# Mutating a minibinder against an Immunity protein 30 domain

The starting design is an 89-residue minibinder that lays its second and third helices against a bacterial Immunity protein 30 domain-containing protein. Every structure and binding effect here is a model's plausible guess, and none is measured.

Target sequence: MIMIEDLIKEMEEQIDSDDFEEAQEKCLSQIEKEDWGISVVEPLLLFMERHPLSDFGMPGAIVHYVEQFYKKGYEDLLIASVTRRPTLHTVWMINRINNAGENSDKYEKILNDILQKQDVEEEIKNSVKEFLSE

Starting binder: MSEKVKKYAKLFEKYIRKNSLDSKEFLKMLEDGKVTRFTLRRFKPSVIRKLRAFLRKNGLEKLSEEEQDEVFFLILESYLKEVYEKKNQ

Here is the predicted structure of the unmutated complex.
Amino acid sequence: MIMIEDLIKEMEEQIDSDDFEEAQEKCLSQIEKEDWGISVVEPLLLFMERHPLSDFGMPGAIVHYVEQFYKKGYEDLLIASVTRRPTLHTVWMINRINNAGENSDKYEKILNDILQKQDVEEEIKNSVKEFLSE
Amino acid sequence: MSEKVKKYAKLFEKYIRKNSLDSKEFLKMLEDGKVTRFTLRRFKPSVIRKLRAFLRKNGLEKLSEEEQDEVFFLILESYLKEVYEKKNQ
Repeated sequence: MIMIEDLIKEMEEQIDSDDFEEAQEKCLSQIEKEDWGISVVEPLLLFMERHPLSDFGMPGAIVHYVEQFYKKGYEDLLIASVTRRPTLHTVWMINRINNAGENSDKYEKILNDILQKQDVEEEIKNSVKEFLSE
Repeated sequence: MSEKVKKYAKLFEKYIRKNSLDSKEFLKMLEDGKVTRFTLRRFKPSVIRKLRAFLRKNGLEKLSEEEQDEVFFLILESYLKEVYEKKNQ
């Protein structure tokens, strides 16, 4: 039996390689075959939280998969994730929802709150500032 | 720009247009006027990482950093040309 944590570990071993995007695609293809639904979204977000400055793609296989749950519970999980630990990628994911045009005040407030946090990396704060100035 | 760079750019572009959701999404962002400085800044290293993996897996010669940049710009130019042509139909 394949567990979500085993697939995530497999991707994590490739985090710094040129093969990382392919590793993501392979693991996310298996996740889709297992048909676990929204239950894998939080483990995938926790993976991103462990790698706050890593490049997960443009936007990458993880983002493509979890965004299928937009308006089906994804938003609350993403908000919880960025509240726990903002990352370069997940603040961008918040901004992607913000750009969809619904509830812009809510997501702009979330982005502004990140700027007030003490222990967030400057690169992440700079991205948030860019998003808010758009 | 070398014939190798032009050849590799054509092969790689065909590959990513068919197989990369990121590439398809970037083209859609260009079409919709939604590309920002942030997305462009992220797009280049993402494409170059895919290019390096593509070359290795297909047994093609490694490219210098300058050659990698040239391939990226050919792909970006191709995407921009497609978007321009669609807007002017």

The two helices meet over the target's M58, a loop residue contacted by binder D22, F26, M29, T39, R42 and F43. Helix 2 also reaches target H64. Helix 3 rests F38 against target W92 and F131, and presents arginines and lysines to the target's acidic D18, D19, E21, E22, D55 and E130.

Each round mutates the running best and is compared with it. Mutations always refer to the binder.

## The ends of helix 3

Round 1 tries R56Y. Put simply, the binder is predicted to stick much less tightly. R56, late in helix 3, forms a salt bridge with target D19, whereas the tyrosine variant has no reliable placement. Lost charge or a poorly fitting ring could be responsible.

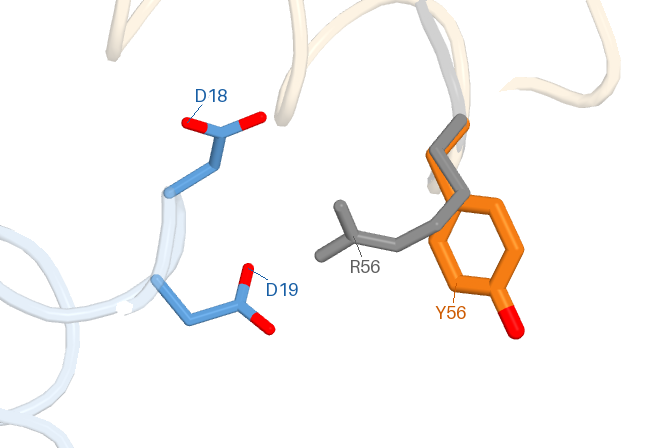
R56Y is overlaid on the earlier pose near target D18 and D19, with the old side chain gray, the new one orange and target residues blue. These views use one predicted model apiece and draw its polar contacts as dashes; the text goes by what most predictions agree on, which may be fewer bonds.

Round 2 combines R56H and K57E. The model suggests that they leave affinity far lower, with no dependable pose. The original residues pair with target D19 and E22. Histidine is mostly neutral and glutamate may repel this acidic patch, but their effects cannot be separated.

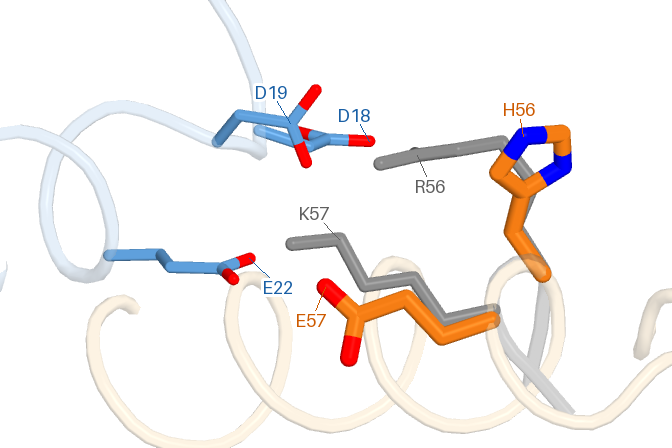
R56H and K57E are superimposed on the earlier pose beside target D18, D19 and E22.

Now, when it comes to R41K in round 3, predicted binding stays about where it was. Early in helix 3, lysine makes the same salt bridge to target E130 as arginine, so either flexible, positive side chain seems to serve. The running best keeps R41.

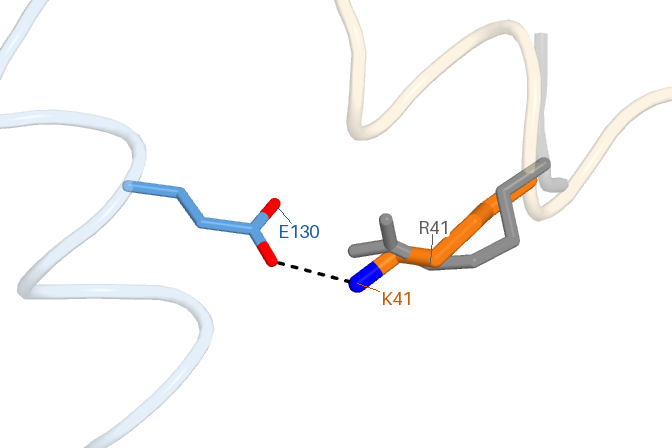
R41K is shown with target E130.

If the binder is given T36V, as in round 4, it is predicted to bind much worse. T36, in the loop before helix 3, only grazes target E134, yet swapping its hydroxyl for a methyl leaves the model unsure how the binder sits. The contacts do not explain this.

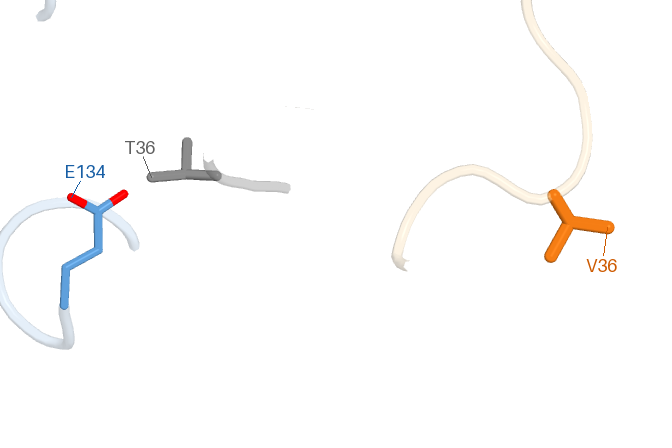
T36V is overlaid on the earlier pose near target E134.

Round 5 pairs R41K with R56L. The way I see it, this is more or less a non-event for predicted binding, and neither is kept. K41 holds target E130, while L56 gives up target D19. Helix 2 trades contacts with target G60 and H64 for hydrogen bonds to target E21. The D19 bridge is therefore dispensable here, which points more toward tyrosine's ring as the trouble in round 1.

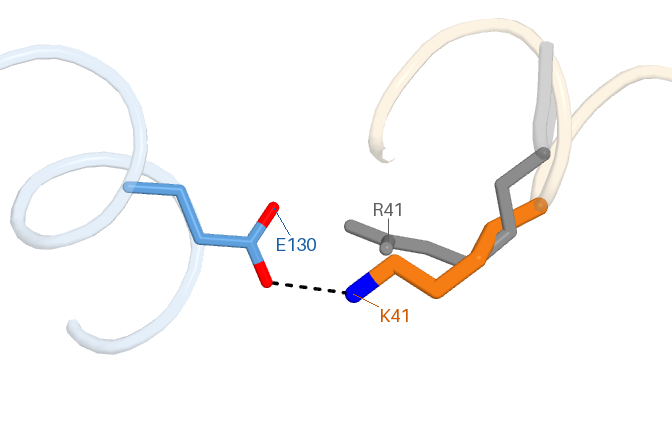
R41K, one of this round's two mutations, appears beside target E130.

Round 6 tries R41Y, which in plain terms is expected to loosen the binder's grip greatly. No convincing pose emerges. Unlike lysine, tyrosine cannot form a salt bridge with target E130, so charge or flexibility probably matters here.

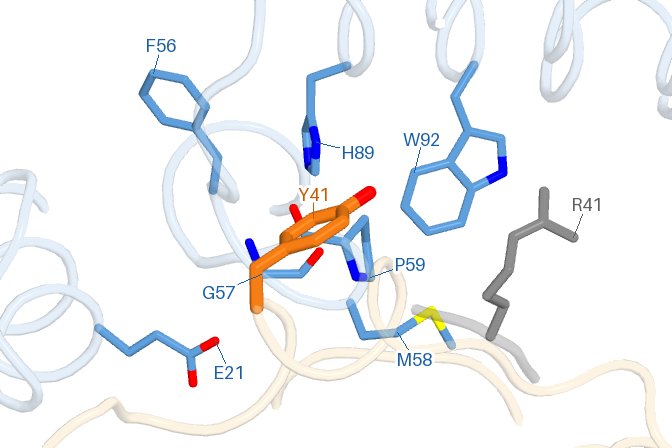
R41Y is overlaid on the earlier pose, with target residues including M58, H89 and W92.

## Helix 2 and the body of helix 3

Round 7 introduces D22L and E25L in helix 2, and the model suggests that affinity ends up lower. The leucines still lie against target M58, P59 and H64. However, D22's hydrogen bonds to target H64 and the backbone of M58 and G60 vanish, as does E25's salt bridge with target R96. New contacts through binder L21 and R42 apparently fail to compensate.

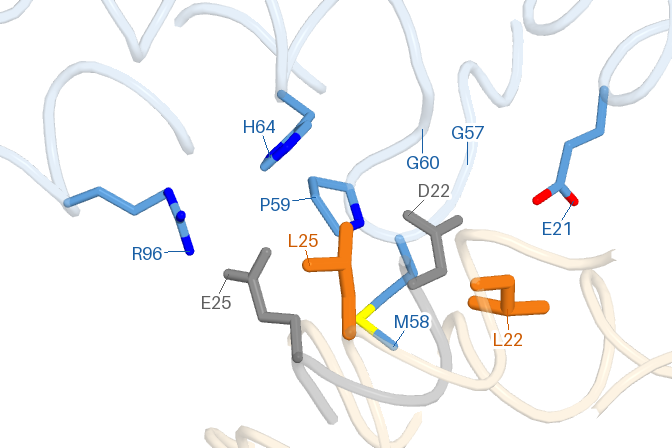
D22L and E25L are shown with target M58, P59, G60, H64 and R96.

As for D22S with F38I in round 8, predicted binding gets much worse, and the placement becomes uncertain. Serine may be too short for D22's hydrogen bonds, and isoleucine lacks the ring that F38 sets against target W92, S127 and F131. Either could be the cause.

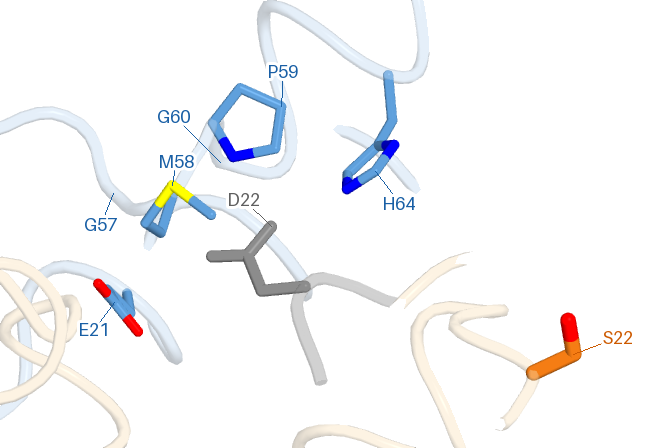
D22S is superimposed on the earlier pose near target M58, G60 and H64.

Given A53P in round 9, the binder is expected to bind far worse. A53 only brushes target D18 and D19, but the variant has no trustworthy pose. Proline lacks a backbone NH and probably distorts helix 3 amid its charged contacts.

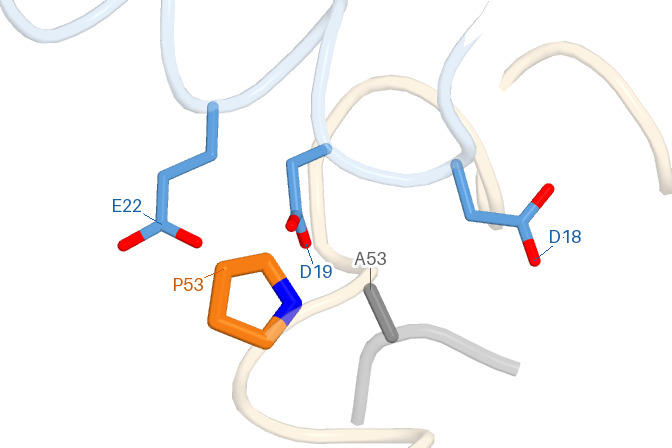
A53P is overlaid on the earlier pose beside target D18, D19 and E22.

Round 10 tests R42F, which I read as a large loss for predicted binding. R42 lies against target D55, M58 and L88 and forms a salt bridge with D55. With phenylalanine the model cannot settle on a pose, perhaps because a rigid ring fits badly there.

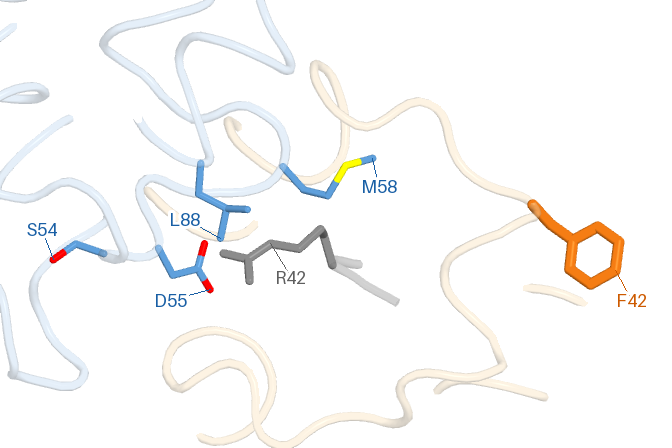
R42F is placed on the earlier pose among target S54, D55, M58 and L88.

Round 11 tries D22Q. Simply put, the binder is predicted to stick about as before, so D22 stays. Glutamine drops aspartate's hydrogen bonds but also removes a negative charge near target E21, and the residue now contacts target E21 and G57. Binder R49 gains hydrogen bonds to the target backbone, while the binder's E25, S46 and R49 lose polar links to target R96 or E21. These changes seem to cancel.

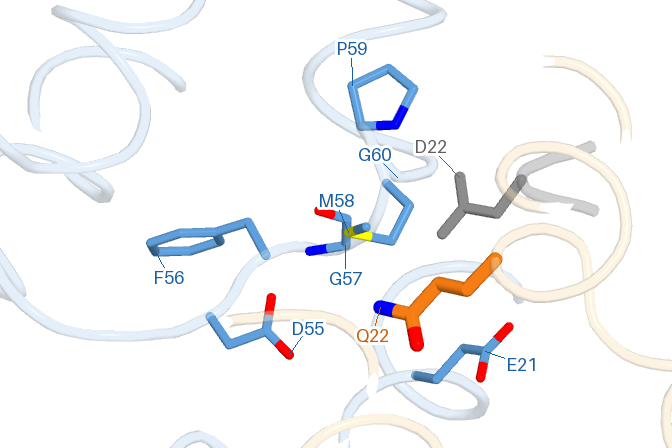
D22Q is shown with target E21, G57, M58 and G60.

Round 12 combines D22E and R41I, and the modelled affinity falls far below the running best, without a credible pose. Isoleucine forfeits the bridge to target E130, echoing R41Y. Glutamate might also bring its charge nearer target E21, so the blame remains unassigned.

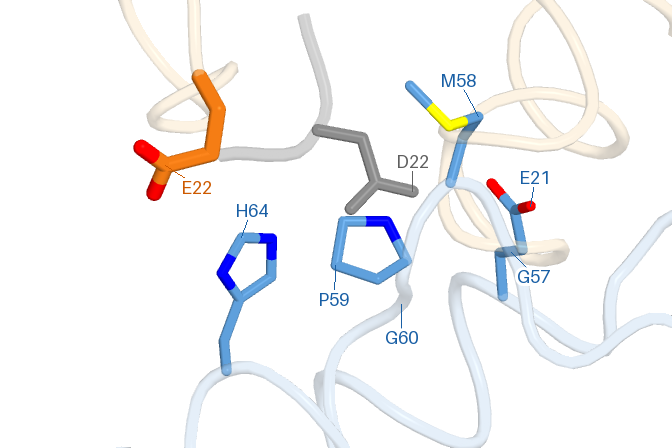
D22E is overlaid on the earlier pose near target E21, M58, G60 and H64.

When it comes to R42A in round 13, predicted binding gets better, and this becomes the running best. Alanine abandons the salt bridge with target D55 and only lightly touches target M58 and W92. Binder F38 gains contact with target E130, while binder M29 leaves target M58. Together with R42F, this suggests that space matters more than charge here: a small side chain may let helix 3 settle more comfortably.

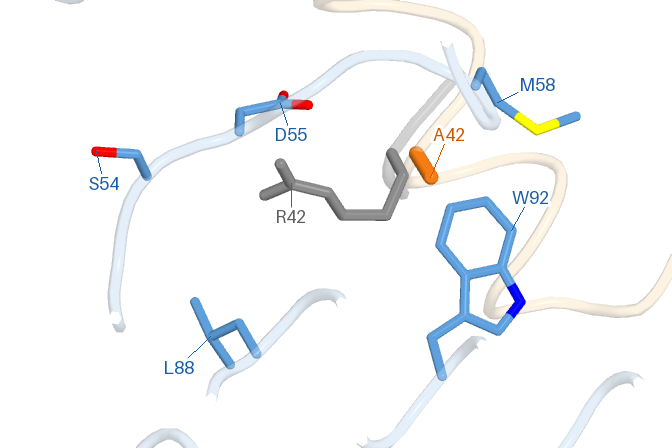
R42A is shown among target D55, M58, L88 and W92.

## Around target H64, M58 and the acidic patch

If the binder, now carrying A42, is given L21A and R56Q in round 14, it is predicted to bind worse. A21 in helix 2 still meets target H64, though with a smaller side chain, and Q56 loses target D19. Since R56L was tolerated, reduced packing at position 21 is a plausible cause, but it is not isolated.

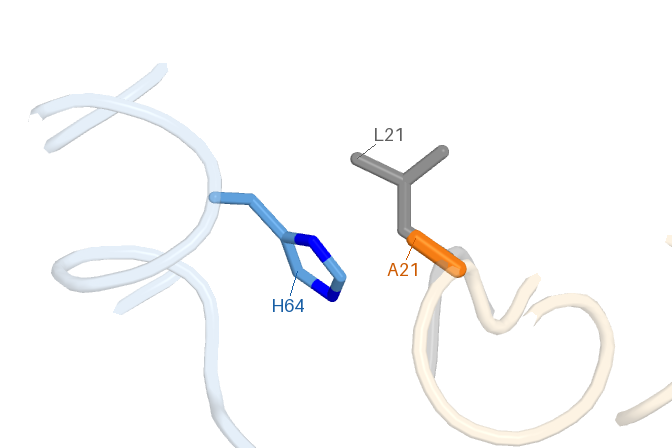
L21A is shown against target H64.

Round 15 brings L21Y and R49E, to my eye a heavy loss for predicted binding. The binder no longer docks convincingly. R49, midway along helix 3, bridges target E21 and D55, both of which should repel glutamate. Tyrosine may also crowd target H64.

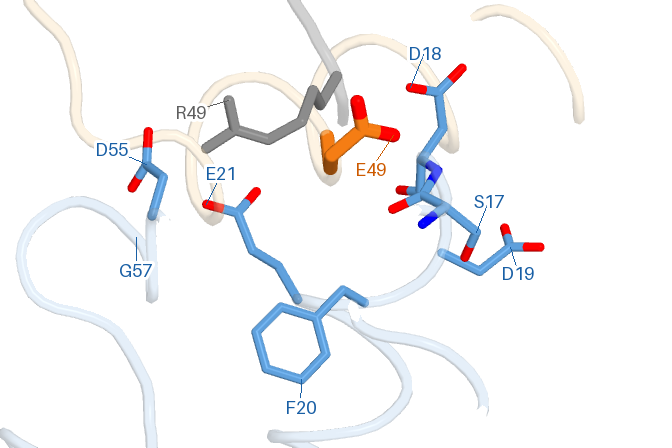
R49E is overlaid on the earlier pose near target D18, E21 and D55.

Round 16 pairs F38I with K57E. Put simply, the binder is expected to hold on much less tightly, and its position is unresolved. Isoleucine removes the ring lying against target W92, E130 and F131, while glutamate reverses the charge facing target E22. Both have now appeared in two poorly performing pairs, but neither is tested alone.

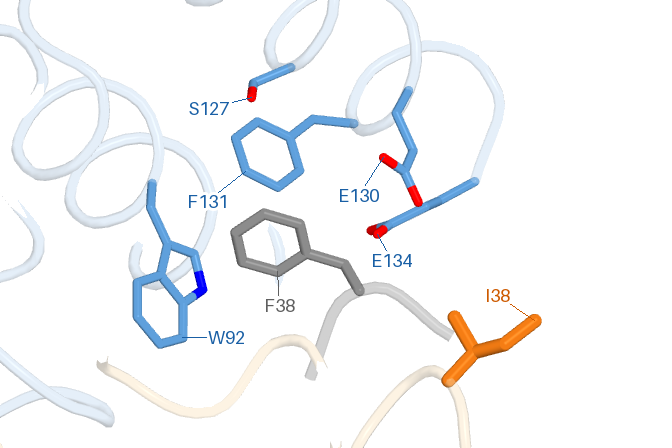
F38I is superimposed on the earlier pose beside target W92, E130 and F131.

Round 17 combines K7E and T39V. The model suggests that they leave affinity higher, and both join R42A in the running best. Position 7, in helix 1, makes no lasting target contact before or after. Position 39, in helix 3, keeps touching target M58, and replacing a hydroxyl with a methyl plausibly suits that nonpolar neighbor. Still, K7E could contribute indirectly.

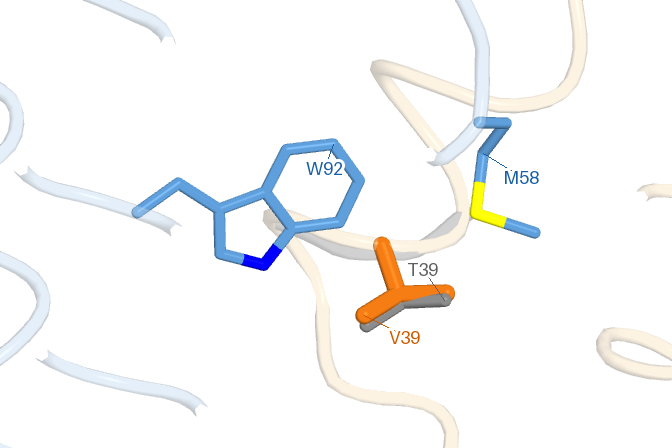
T39V is shown beside target M58 and W92.

With V35A and F43Y in round 18, predicted binding stays roughly where it was, and neither is carried forward. Loop position 35 remains clear of the target, and Y43 in helix 3 rests on target M58 as phenylalanine does. Binder A42 shifts from target W92 to M58, which also gains binder S46 and loses binder F26. Binder T36 now leans on target E134. The packing seems rearranged without net benefit.

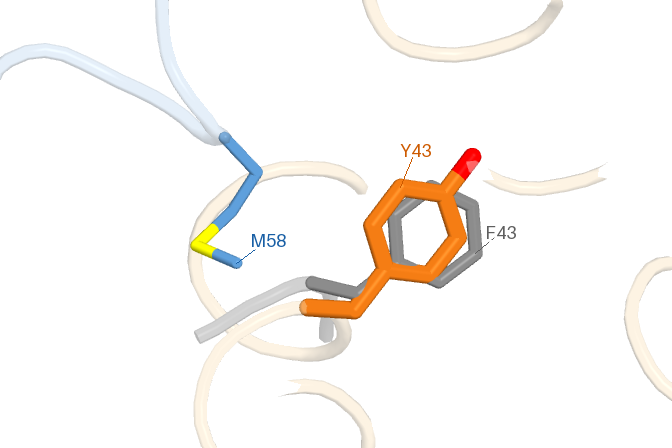
F43Y is shown against target M58.

Given D22P and V39A in round 19, the binder is expected to bind far worse, and no reliable pose is found. Proline cannot make D22's side-chain hydrogen bonds and may disturb helix 2, while alanine offers target M58 less surface than valine. Their contributions cannot be told apart.

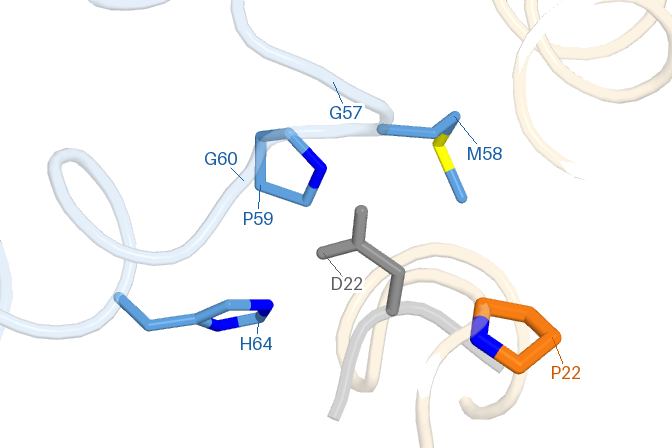
D22P is overlaid on the earlier pose near target M58, G60 and H64.

## What this target wants

The best design overall comes from round 17 and carries K7E, T39V and R42A. It is predicted to bind far better than the start, with a confidently modelled interface.

Final binder: MSEKVKEYAKLFEKYIRKNSLDSKEFLKMLEDGKVTRFVLRAFKPSVIRKLRAFLRKNGLEKLSEEEQDEVFFLILESYLKEVYEKKNQ

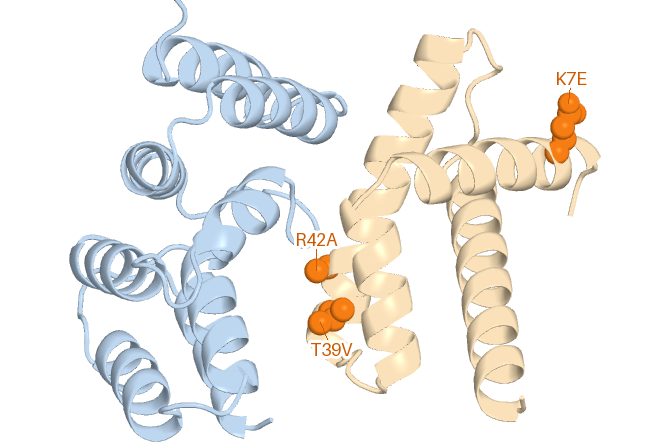
The final complex shows the target in pale blue, the binder in pale orange and the mutated side chains as orange spheres.

The predictions favor a nonpolar cradle for target M58, made of binder F26, V39 and an aromatic residue at 43. Beside it they favor a small residue at 42, the only mutation shown to help by itself. The best design also keeps F38 against target W92 and F131, and L21 against target H64, though the evidence for both comes from paired mutations.

Around this core, the predictions favor polar complements. Binder position 22 does well with aspartate or glutamine, and E25 pairs with target R96. Position 41 takes arginine or lysine to meet target E130. Binder R49, K50, R52, R56 and K57 face the target's acidic patch, although the bridge from R56 appears optional.

The predictions argue against the aromatic rings tried at binder positions 41, 42 and 56, proline at 53 and valine at 36, and less directly against glutamate at 49 or 57. Whether any of these designs really binds remains a question for experiment.